Shaping a minibinder against a heavy-metal-associated domain

The target is a heavy-metal-associated domain-containing protein from Roseovarius sp. A-2, and the sequence used here may be just one domain of it.

Target sequence: MGTTHLKIAIEGMTCASCVGRVESTLADVDGVRDVSVNLASESAQMDVAEGTDFTQIATALESIGYPLRSRTVKLTLTSMSCASCVSRVDRALGALPGVLDVNVNLASESATVTIADGVVTPQELLTAT

The starting binder has 84 residues: PPPWEATIAEWDDEVYLLIRWRDSNTGEEKEVFLHVDDKADAEEAMRIVRENQYDAERTNEIVARIIAMLEERNARRRKKKKHQ

A model of the two together, with the target as the first chain:
């Protein structure tokens, strides 16, 4: 049953014909329903079924030239001293809805995480590590 | 696994800290999430964790000290902002 309501920011959505393309593209992603695009705020709202691959949403939007807005966050961790720790952090962060990319640097004991604006909270991100 | 870990997140102009530790009395895994007004204070907390990384017997004491330090410094900075 579980569904989550998402609101994402979309770059470059400047005309009415863009809205239709974005709506159609999002509606075709498995697990996404009730898509509503707002041109004035350059955002889209939708209901997402549990288990939906968030990267499919991001990929679909990028493929039509209207990528979702993202930000990068830097994490510094005390316990990133081995390859298995790196893999665990990478997988845990990558599984979190709203995480688009994870780049772990073992030498600096840090990770750079790309997230969709407005989807992930600081606490959710840190708890996932 | 180590008895405790800490992670700093730099999120725009905000700094957040999560500390995880194994309770030195019960062995139960615990965590705390904190907003830190100044990155330097979060870095000091991180250093305290690293310096005591293998001390499984004093985790509760050290975590309590870190939390108290951070809460005091946050409060002091907020007072300074009010006084201008």
């Amino acid at each position: 049953m579980g569904t989550t309501h998402l609101k994402i920011a979309i770059e470059g959505m400047t005309c009415a014909s863009c809205v239709g393309r974005v709506e159609s593209t999002l509606a075709d992603v498995d697990g996404v329903r009730d898509v509503s695009v707002n041109l004035a705020s350059e955002s889209a709202q939708m209901d997402v079924a549990e288990g939906t691959d968030f990267t499919q949403i991001a990929t679909a939007l990028e493929s039509i030239g209207y990528p979702l807005r993202s930000r990068t966050v830097k994490l510094t961790l005390t316990s990133m001293s081995c390859a298995s720790c790196v893999s665990r952090v990478d997988r845990a962060l990558g599984a979190l809805p709203g995480v688009l990319d994870v780049n772990v640097n073992l030498a600096s004991e840090s990770a750079t995480v790309t997230i969709a604006d407005g989807v992930v909270t600081p606490q959710e991100l840190l708890t996932a590590t | 696994p180590p008895p405790w870990e800490a992670t700093i997140a730099e999120w725009d102009d905000e700094v957040y800290l999560l500390i995880r530790w194994r309770d030195s009395n019960t062995g139960e895994e615990k965590e705390v999430f904190l907003h830190v007004d100044d990155k330097a204070d979060a870095e000091e907390a991180m250093r305290i964790v690293r310096e005591n990384q293998y001390d499984a017997e004093r985790t509760n004491e050290i975590v309590a000290r870190i939390i108290a330090m951070l809460e005091e410094r946050n409060a002091r900075r907020r007072k300074k902002k009010k006084h201008q």

The site combines a target strand running from Arg71 to Leu77, the loop residues Thr78 and Ser79, nearby Glu109, and a terminal helix carrying Pro122 and Leu126. The binder's first strand lies along that target strand, its second and third strands face the helix, and its own first helix reaches toward Thr78. All structures and changes in binding described here are computed, and none has been checked by measurement. Each mutant is compared with the parent sequence, meaning the best design up to that point.

1. The binder is changed by Ala6His/Ile8Leu/Asp12Gln/Arg20His. What follows is a large predicted impairment of binding. In the parent sequence, Ala6 and Ile8 form backbone hydrogen bonds with target Thr78 and Thr76, Asp12 makes a salt bridge to target Arg71, and Arg20 hydrogen-bonds to the backbone of target Thr127 and Thr129. The mutant cannot be placed reliably on the target, so we cannot tell which of these gives way.

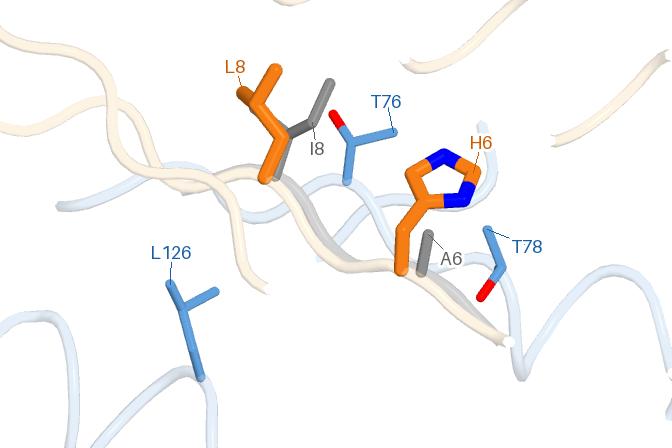
Ala6His and Ile8Leu near target Thr76, Thr78 and Leu126, with old side chains in gray, new ones in orange and target residues in blue. Only one of the repeated predictions is pictured each time, with dashes for its possible hydrogen bonds; the discussion ignores those that don't recur across predictions.

2. With Ala6Glu/Glu10Asp/Leu17Ile, predicted binding weakens. Binder positions 6 and 10 keep their backbone hydrogen bonds to target Thr78 and Lys74, and position 17, on the second strand, still only grazes target Leu126. The contacts do not explain the loss.

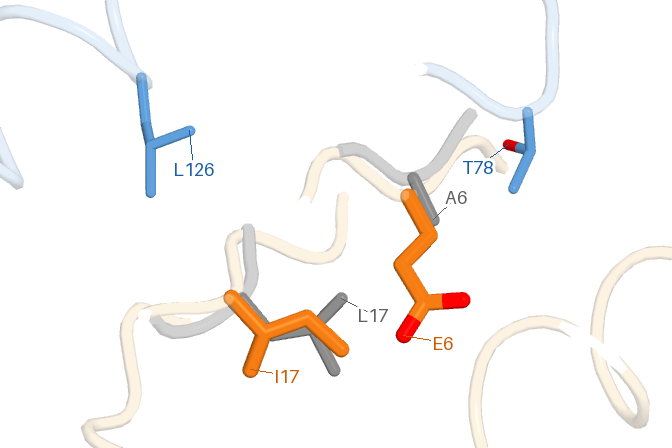
Ala6Glu and Leu17Ile with target Thr78 and Leu126.

3. If Glu10Trp/Tyr16Trp/Leu18Tyr is applied, binding is expected to go down. The new rings all find partners: Trp10 lies against target Lys74, while Trp16 and Tyr18 keep the second strand's contacts with Pro122 and Leu126. However, binder Arg20 loses its hydrogen bonds and Phe33 leaves target Pro122. Together, the larger side chains may disturb how the sheet sits on the target helix.

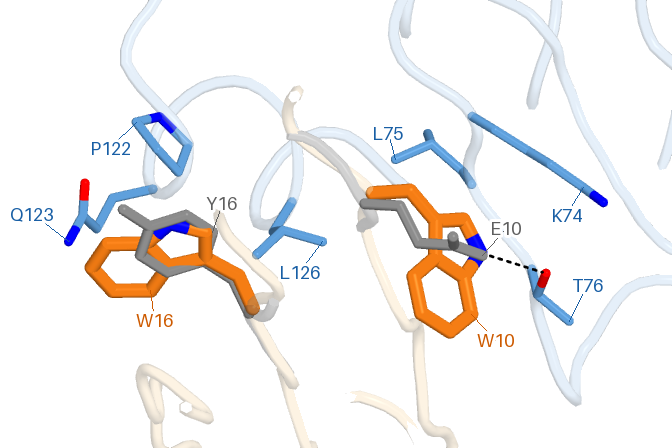
Glu10Trp and Tyr16Trp with target Lys74, Pro122 and Leu126.

4. The replacements Glu5Leu/Glu10Arg/Arg50Tyr bring a predicted impairment. Leu5 still touches target Ser79, and Arg10 keeps the backbone pairing with Lys74. The visible change is in the binder's first helix, where Arg50 had hydrogen-bonded to the backbone of target Leu77, rested on Thr78 and formed a salt bridge with Glu109. Uncharged Tyr50 merely brushes Thr78, a plausible source of the loss.

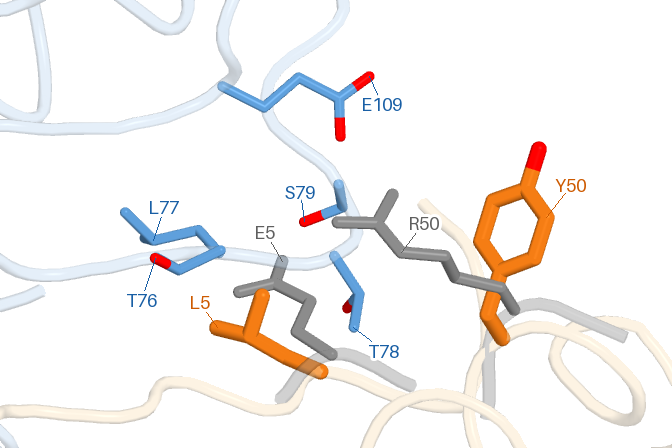
Arg50Tyr and Glu5Leu with target Leu77, Thr78, Ser79 and Glu109.

5. With Glu5Asp/Asp12Arg/Phe33Leu, modelled binding weakens sharply. In the loop after the binder's first strand, Arg12 sets a positive charge beside target Arg71, where there had been a salt bridge. On the third strand, Leu33 reaches only target Gln123, whereas the phenyl ring also covered Pro122 and Leu126. The shorter Asp5 all but leaves Ser79. Repulsion and lost packing could both contribute.

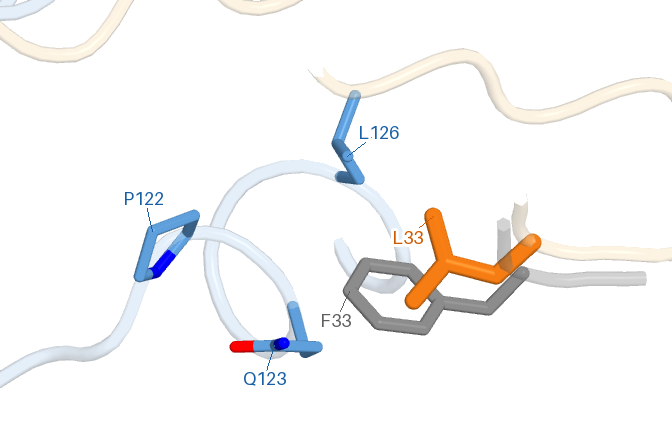
Phe33Leu with target Pro122, Gln123 and Leu126.

6. If Ala6Ser/Ile8Thr/Asp12Gln is introduced, binding is predicted to fall. Ser6 and Thr8 preserve the strand pairing, though binder Glu5 slips off target Ser79. Gln12 still lies against target Arg71 but has no charge with which to form a salt bridge, which suggests that an acid is useful near this arginine.

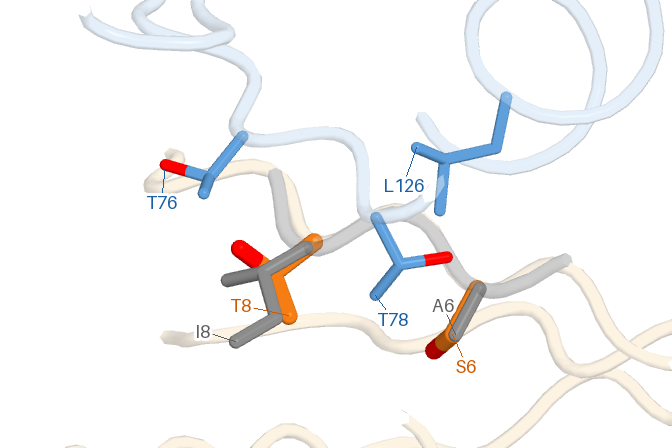
Ile8Thr and Ala6Ser with target Thr76, Thr78 and Leu126.

7. The binder is changed by Asp12Leu/Tyr16His/Arg20Lys, and a large impairment is predicted. No dependable complex emerges, so any explanation rests on the old contacts. Leucine removes the charge facing target Arg71, histidine offers Pro122 a smaller ring, and lysine lacks the branched guanidinium group that bonded to the backbone of Thr127 and Thr129.

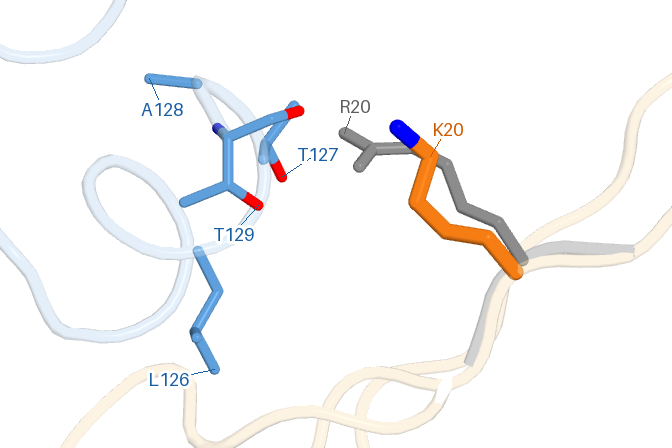
Arg20Lys, laid onto the parent sequence's pose, with target Leu126, Thr127 and Thr129.

8. With Glu5Thr/Thr7Val/Ile8Met/Trp11Asp, predicted binding improves. At the end of the first strand, Trp11 had spread across target Arg71, Val73, Ile115 and the start of the terminal helix. Asp11 covers much less, but takes over the salt bridge to Arg71 from Asp12. Val7 presents a wholly nonpolar side chain to target Leu77 and Leu126, Met8 adds side-chain contact with Thr76, and Thr5 stays on Ser79. The better chemical matches may outweigh the lost surface, though no replacement can be credited alone. This mutant becomes the parent sequence.

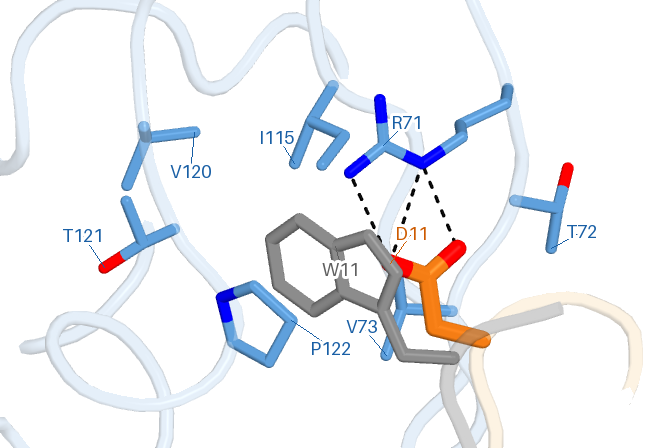
Trp11Asp with target Arg71, Val73, Ile115, Val120 and Pro122.

9. If Trp4Met/Ala9Leu/Glu31Gln is applied, binding is expected to go up. In the middle of the first strand, Ala9 reached only target Leu126. Leu9 also meets Leu75, Pro122 and Leu125, filling the hydrophobic groove between the target's strand and helix, and binder Val7 now touches Leu75 too. Met8 gives up its side-chain contact with Thr76, and Asp11 leaves Pro122. Since Met4 makes no lasting contact and Gln31 only skims target Thr127, the leucine is the likeliest contributor. All three replacements are carried into the new parent sequence.

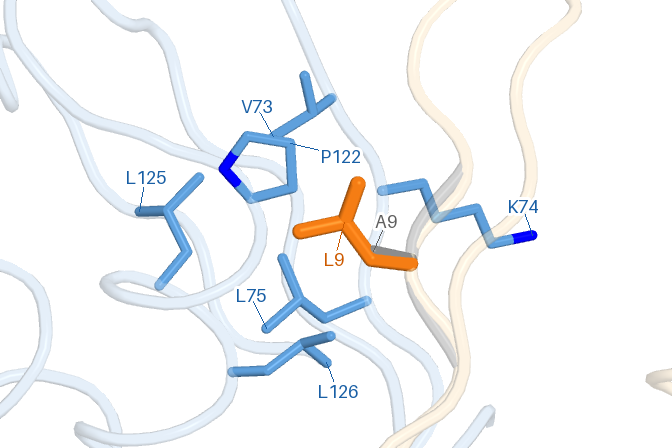
Ala9Leu with target Leu75, Pro122, Leu125 and Leu126.

10. The set Ala6Thr/Met8Thr/Tyr16Leu/Phe33Tyr leads to a predicted impairment. The backbone pairing survives, Thr6 adds packing against target Thr78, and Leu16 reaches Leu126 as well as Pro122. Tyr33 trades contact with Pro122 for a hydrogen bond to Thr127. The contacts give no clear reason for the decline, though they show that an added hydrogen bond is no guarantee of improvement.

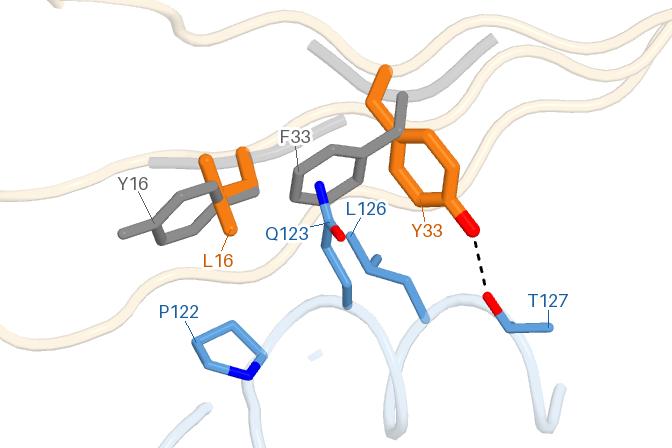
Phe33Tyr and Tyr16Leu with target Pro122, Gln123, Leu126 and Thr127.

11. With Val7Tyr/Tyr16Val/Arg20Thr, computed binding weakens greatly. Tyr7 keeps target Leu77 but reaches Thr129 in place of Leu75 and Leu126, as though the ring were too large for the groove. Binder Leu9 also loses Leu75. Val16 shifts from target Pro122 to Leu126, and the short Thr20 no longer reaches the end of the helix.

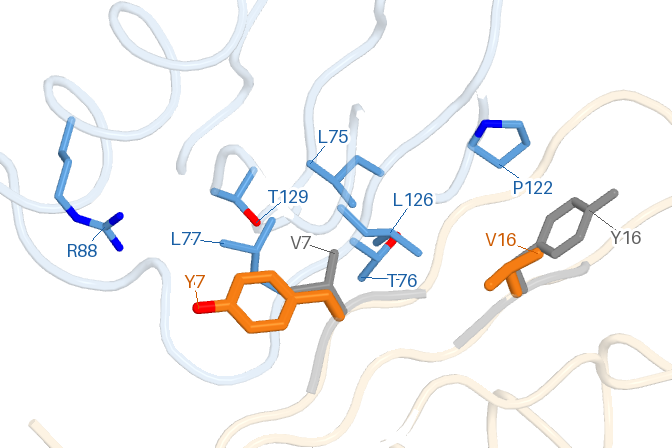
Val7Tyr and Tyr16Val with target Leu75, Leu77, Pro122, Leu126 and Thr129.

12. If Pro2Lys/Val7Ile/Lys39Glu is introduced, predicted binding stays about flat. Ile7 retains the valine's contacts with target Leu75, Leu77 and Leu126 and extends to Thr129, so the groove appears to accept a slightly larger aliphatic group. Lys2 sits at the fringe of the interface, and position 39 stays clear of the target. The parent sequence is retained.

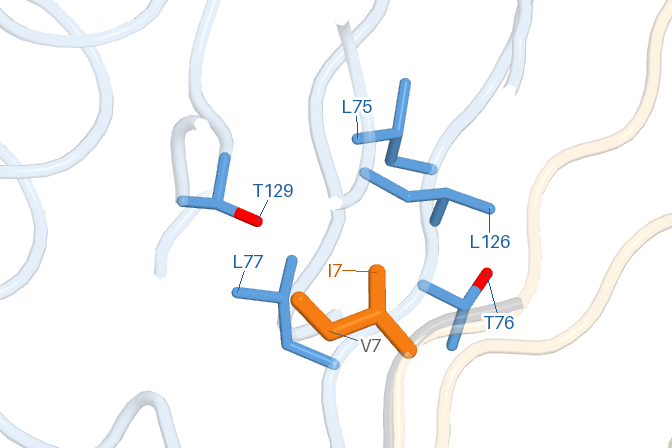
Val7Ile with target Leu75, Leu77, Leu126 and Thr129.

13. The binder is changed by Ala6His/Tyr16Met/Leu18Gly/Arg50His. The predicted result is a severe impairment. His6 gains a hydrogen bond and packing at target Thr78, but His50 keeps none of the arginine's contacts, and binder Met46 also comes away from Thr76, Leu77 and Thr78. Gly18 has no side chain to offer target Leu126, and Met16 moves there from Pro122. Support seems to be lost on both sides of the paired strand.

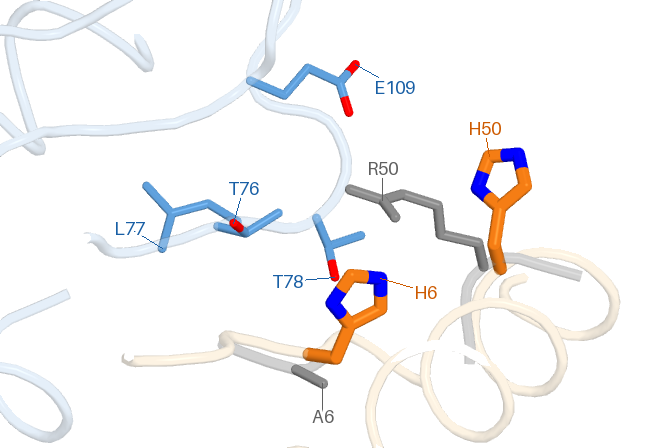
Ala6His and Arg50His with target Thr76, Leu77, Thr78 and Glu109.

14. With Val7Ile/Met8Ile/Gln53Met, modelled binding holds roughly steady. Ile7 contacts the same target leucines as valine, and Ile8 keeps the backbone bond to Thr76. Met53, in a binder loop, settles against target Thr78, while Met46 loses Leu77. These are modest exchanges, and the parent sequence stays.

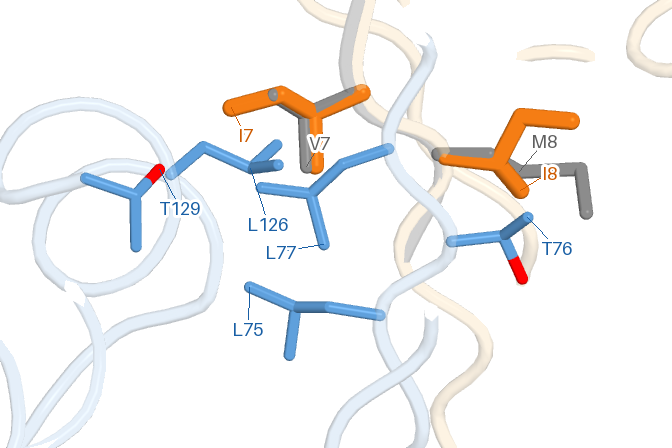
Val7Ile and Met8Ile with target Leu75, Thr76, Leu77 and Leu126.

15. If Ala6Lys/Glu10Met/Asp11Glu is applied, binding is expected to drop steeply. The first strand appears to slip out of register: positions 6 and 10 lose their backbone bonds, Met8 takes over Val7's contacts with target Leu77 and Leu126, and Met10 enters the groove at Leu75, Pro122 and Leu125. Lys6 ends up near the like charge of target Arg88, and Glu11 makes no salt bridge to Arg71. A flexible hydrophobic side chain at position 10 may encourage this alternative alignment.

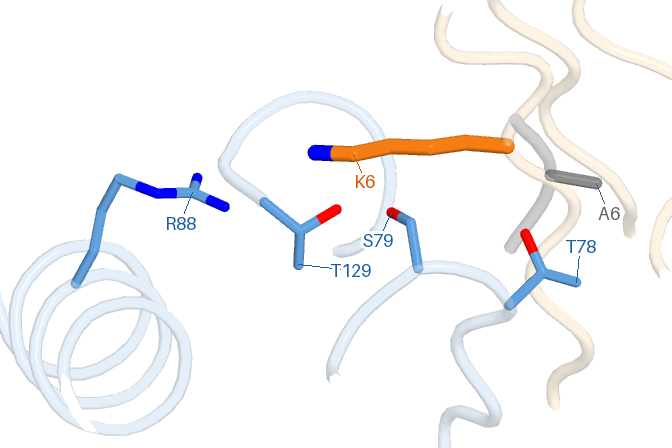
Ala6Lys with target Thr78, Ser79, Arg88 and Thr129.

16. The replacements Leu9Tyr/Asp11Phe/Gln53Ser have essentially no net predicted effect. Tyr9 keeps the leucine's groove contacts, adds target Val73 and hydrogen-bonds to Arg71, although binder Val7 loses Leu75. Phe11 still lies on Arg71 and Val73 but cannot form a salt bridge. Binder Glu14 supplies one instead, which may compensate. Ser53 is out of contact, and the parent sequence is unchanged.

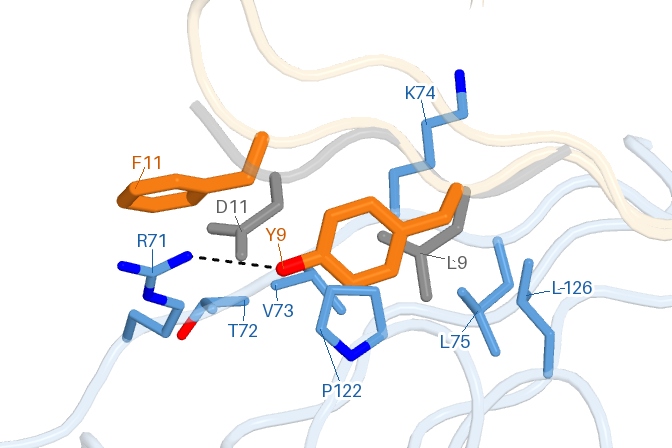
Leu9Tyr and Asp11Phe with target Arg71, Val73, Leu75, Pro122 and Leu126.

17. With Met8Phe/Tyr16Trp/Leu17Tyr/Met46Leu, predicted binding remains about level. Phe8 keeps its backbone bond to target Thr76 and lays its ring against that residue. Trp16 holds Pro122, Tyr17 stays marginal to Leu126, and Leu46 retains Thr76 and Thr78 while losing Leu77. These positions seem to tolerate such swaps, but none is carried forward.

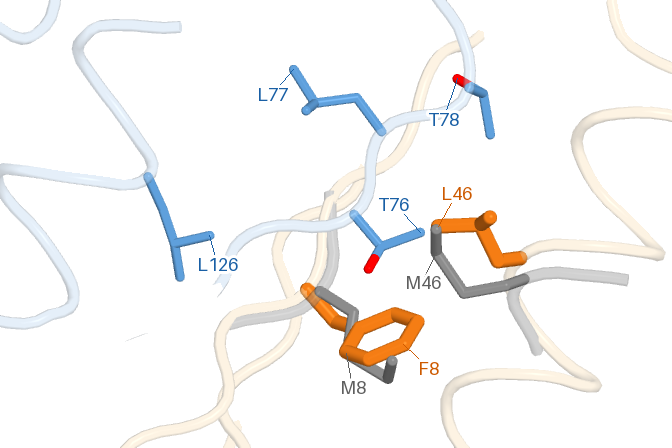
Met46Leu and Met8Phe with target Thr76, Leu77 and Thr78.

The best design overall is mutant 9, which carries Trp4Met/Glu5Thr/Thr7Val/Ile8Met/Ala9Leu/Trp11Asp/Glu31Gln. It is predicted to bind far better than the starting design, and its interface is modelled with confidence.

Final sequence: PPPMTAVMLEDDDEVYLLIRWRDSNTGEEKQVFLHVDDKADAEEAMRIVRENQYDAERTNEIVARIIAMLEERNARRRKKKKHQ

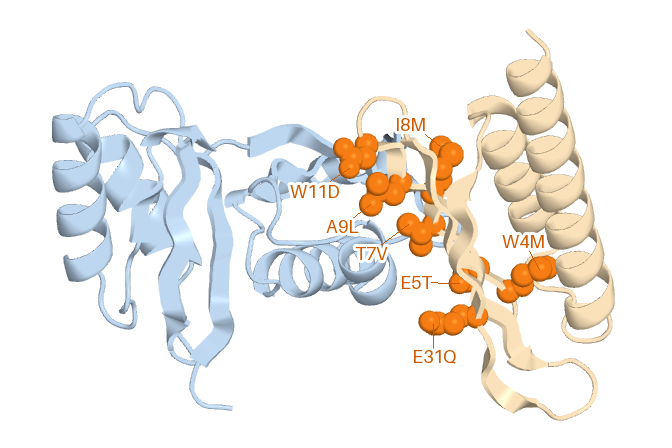
The final complex, with the target in pale blue, the binder in pale orange and side chains that differ from the start as orange spheres.

The predictions favor a binder strand paired through positions 6, 8 and 10 with the backbone of target Thr78, Thr76 and Lys74. Between these, hydrophobic side chains should fill the groove lined by target Leu75, Leu77, Leu125 and Leu126: valine or isoleucine at position 7, and leucine or perhaps tyrosine at 9. Position 8 accepts methionine, isoleucine or phenylalanine. Target Arg71 appears to want an acidic partner, which can come from binder position 11, 12 or 14.

Around this core, the models favor an aromatic ring at binder position 16, with Leu18 and Phe33 helping to cover the target helix, and methionine or leucine at 46 over target Thr76 and Thr78. Binder Arg20 and Arg50 are best kept, the first for the backbone at the end of the target helix and the second for the Leu77 backbone and Glu109. Ala6 and Glu10 are also the safest choices, since every mutant that replaces either is predicted to bind less well, though always alongside other replacements. The changes to avoid are a positive charge beside target Arg71, a bulky ring at binder position 7, stripping side chains from the face that covers the target helix, and anything that shifts the strand's register.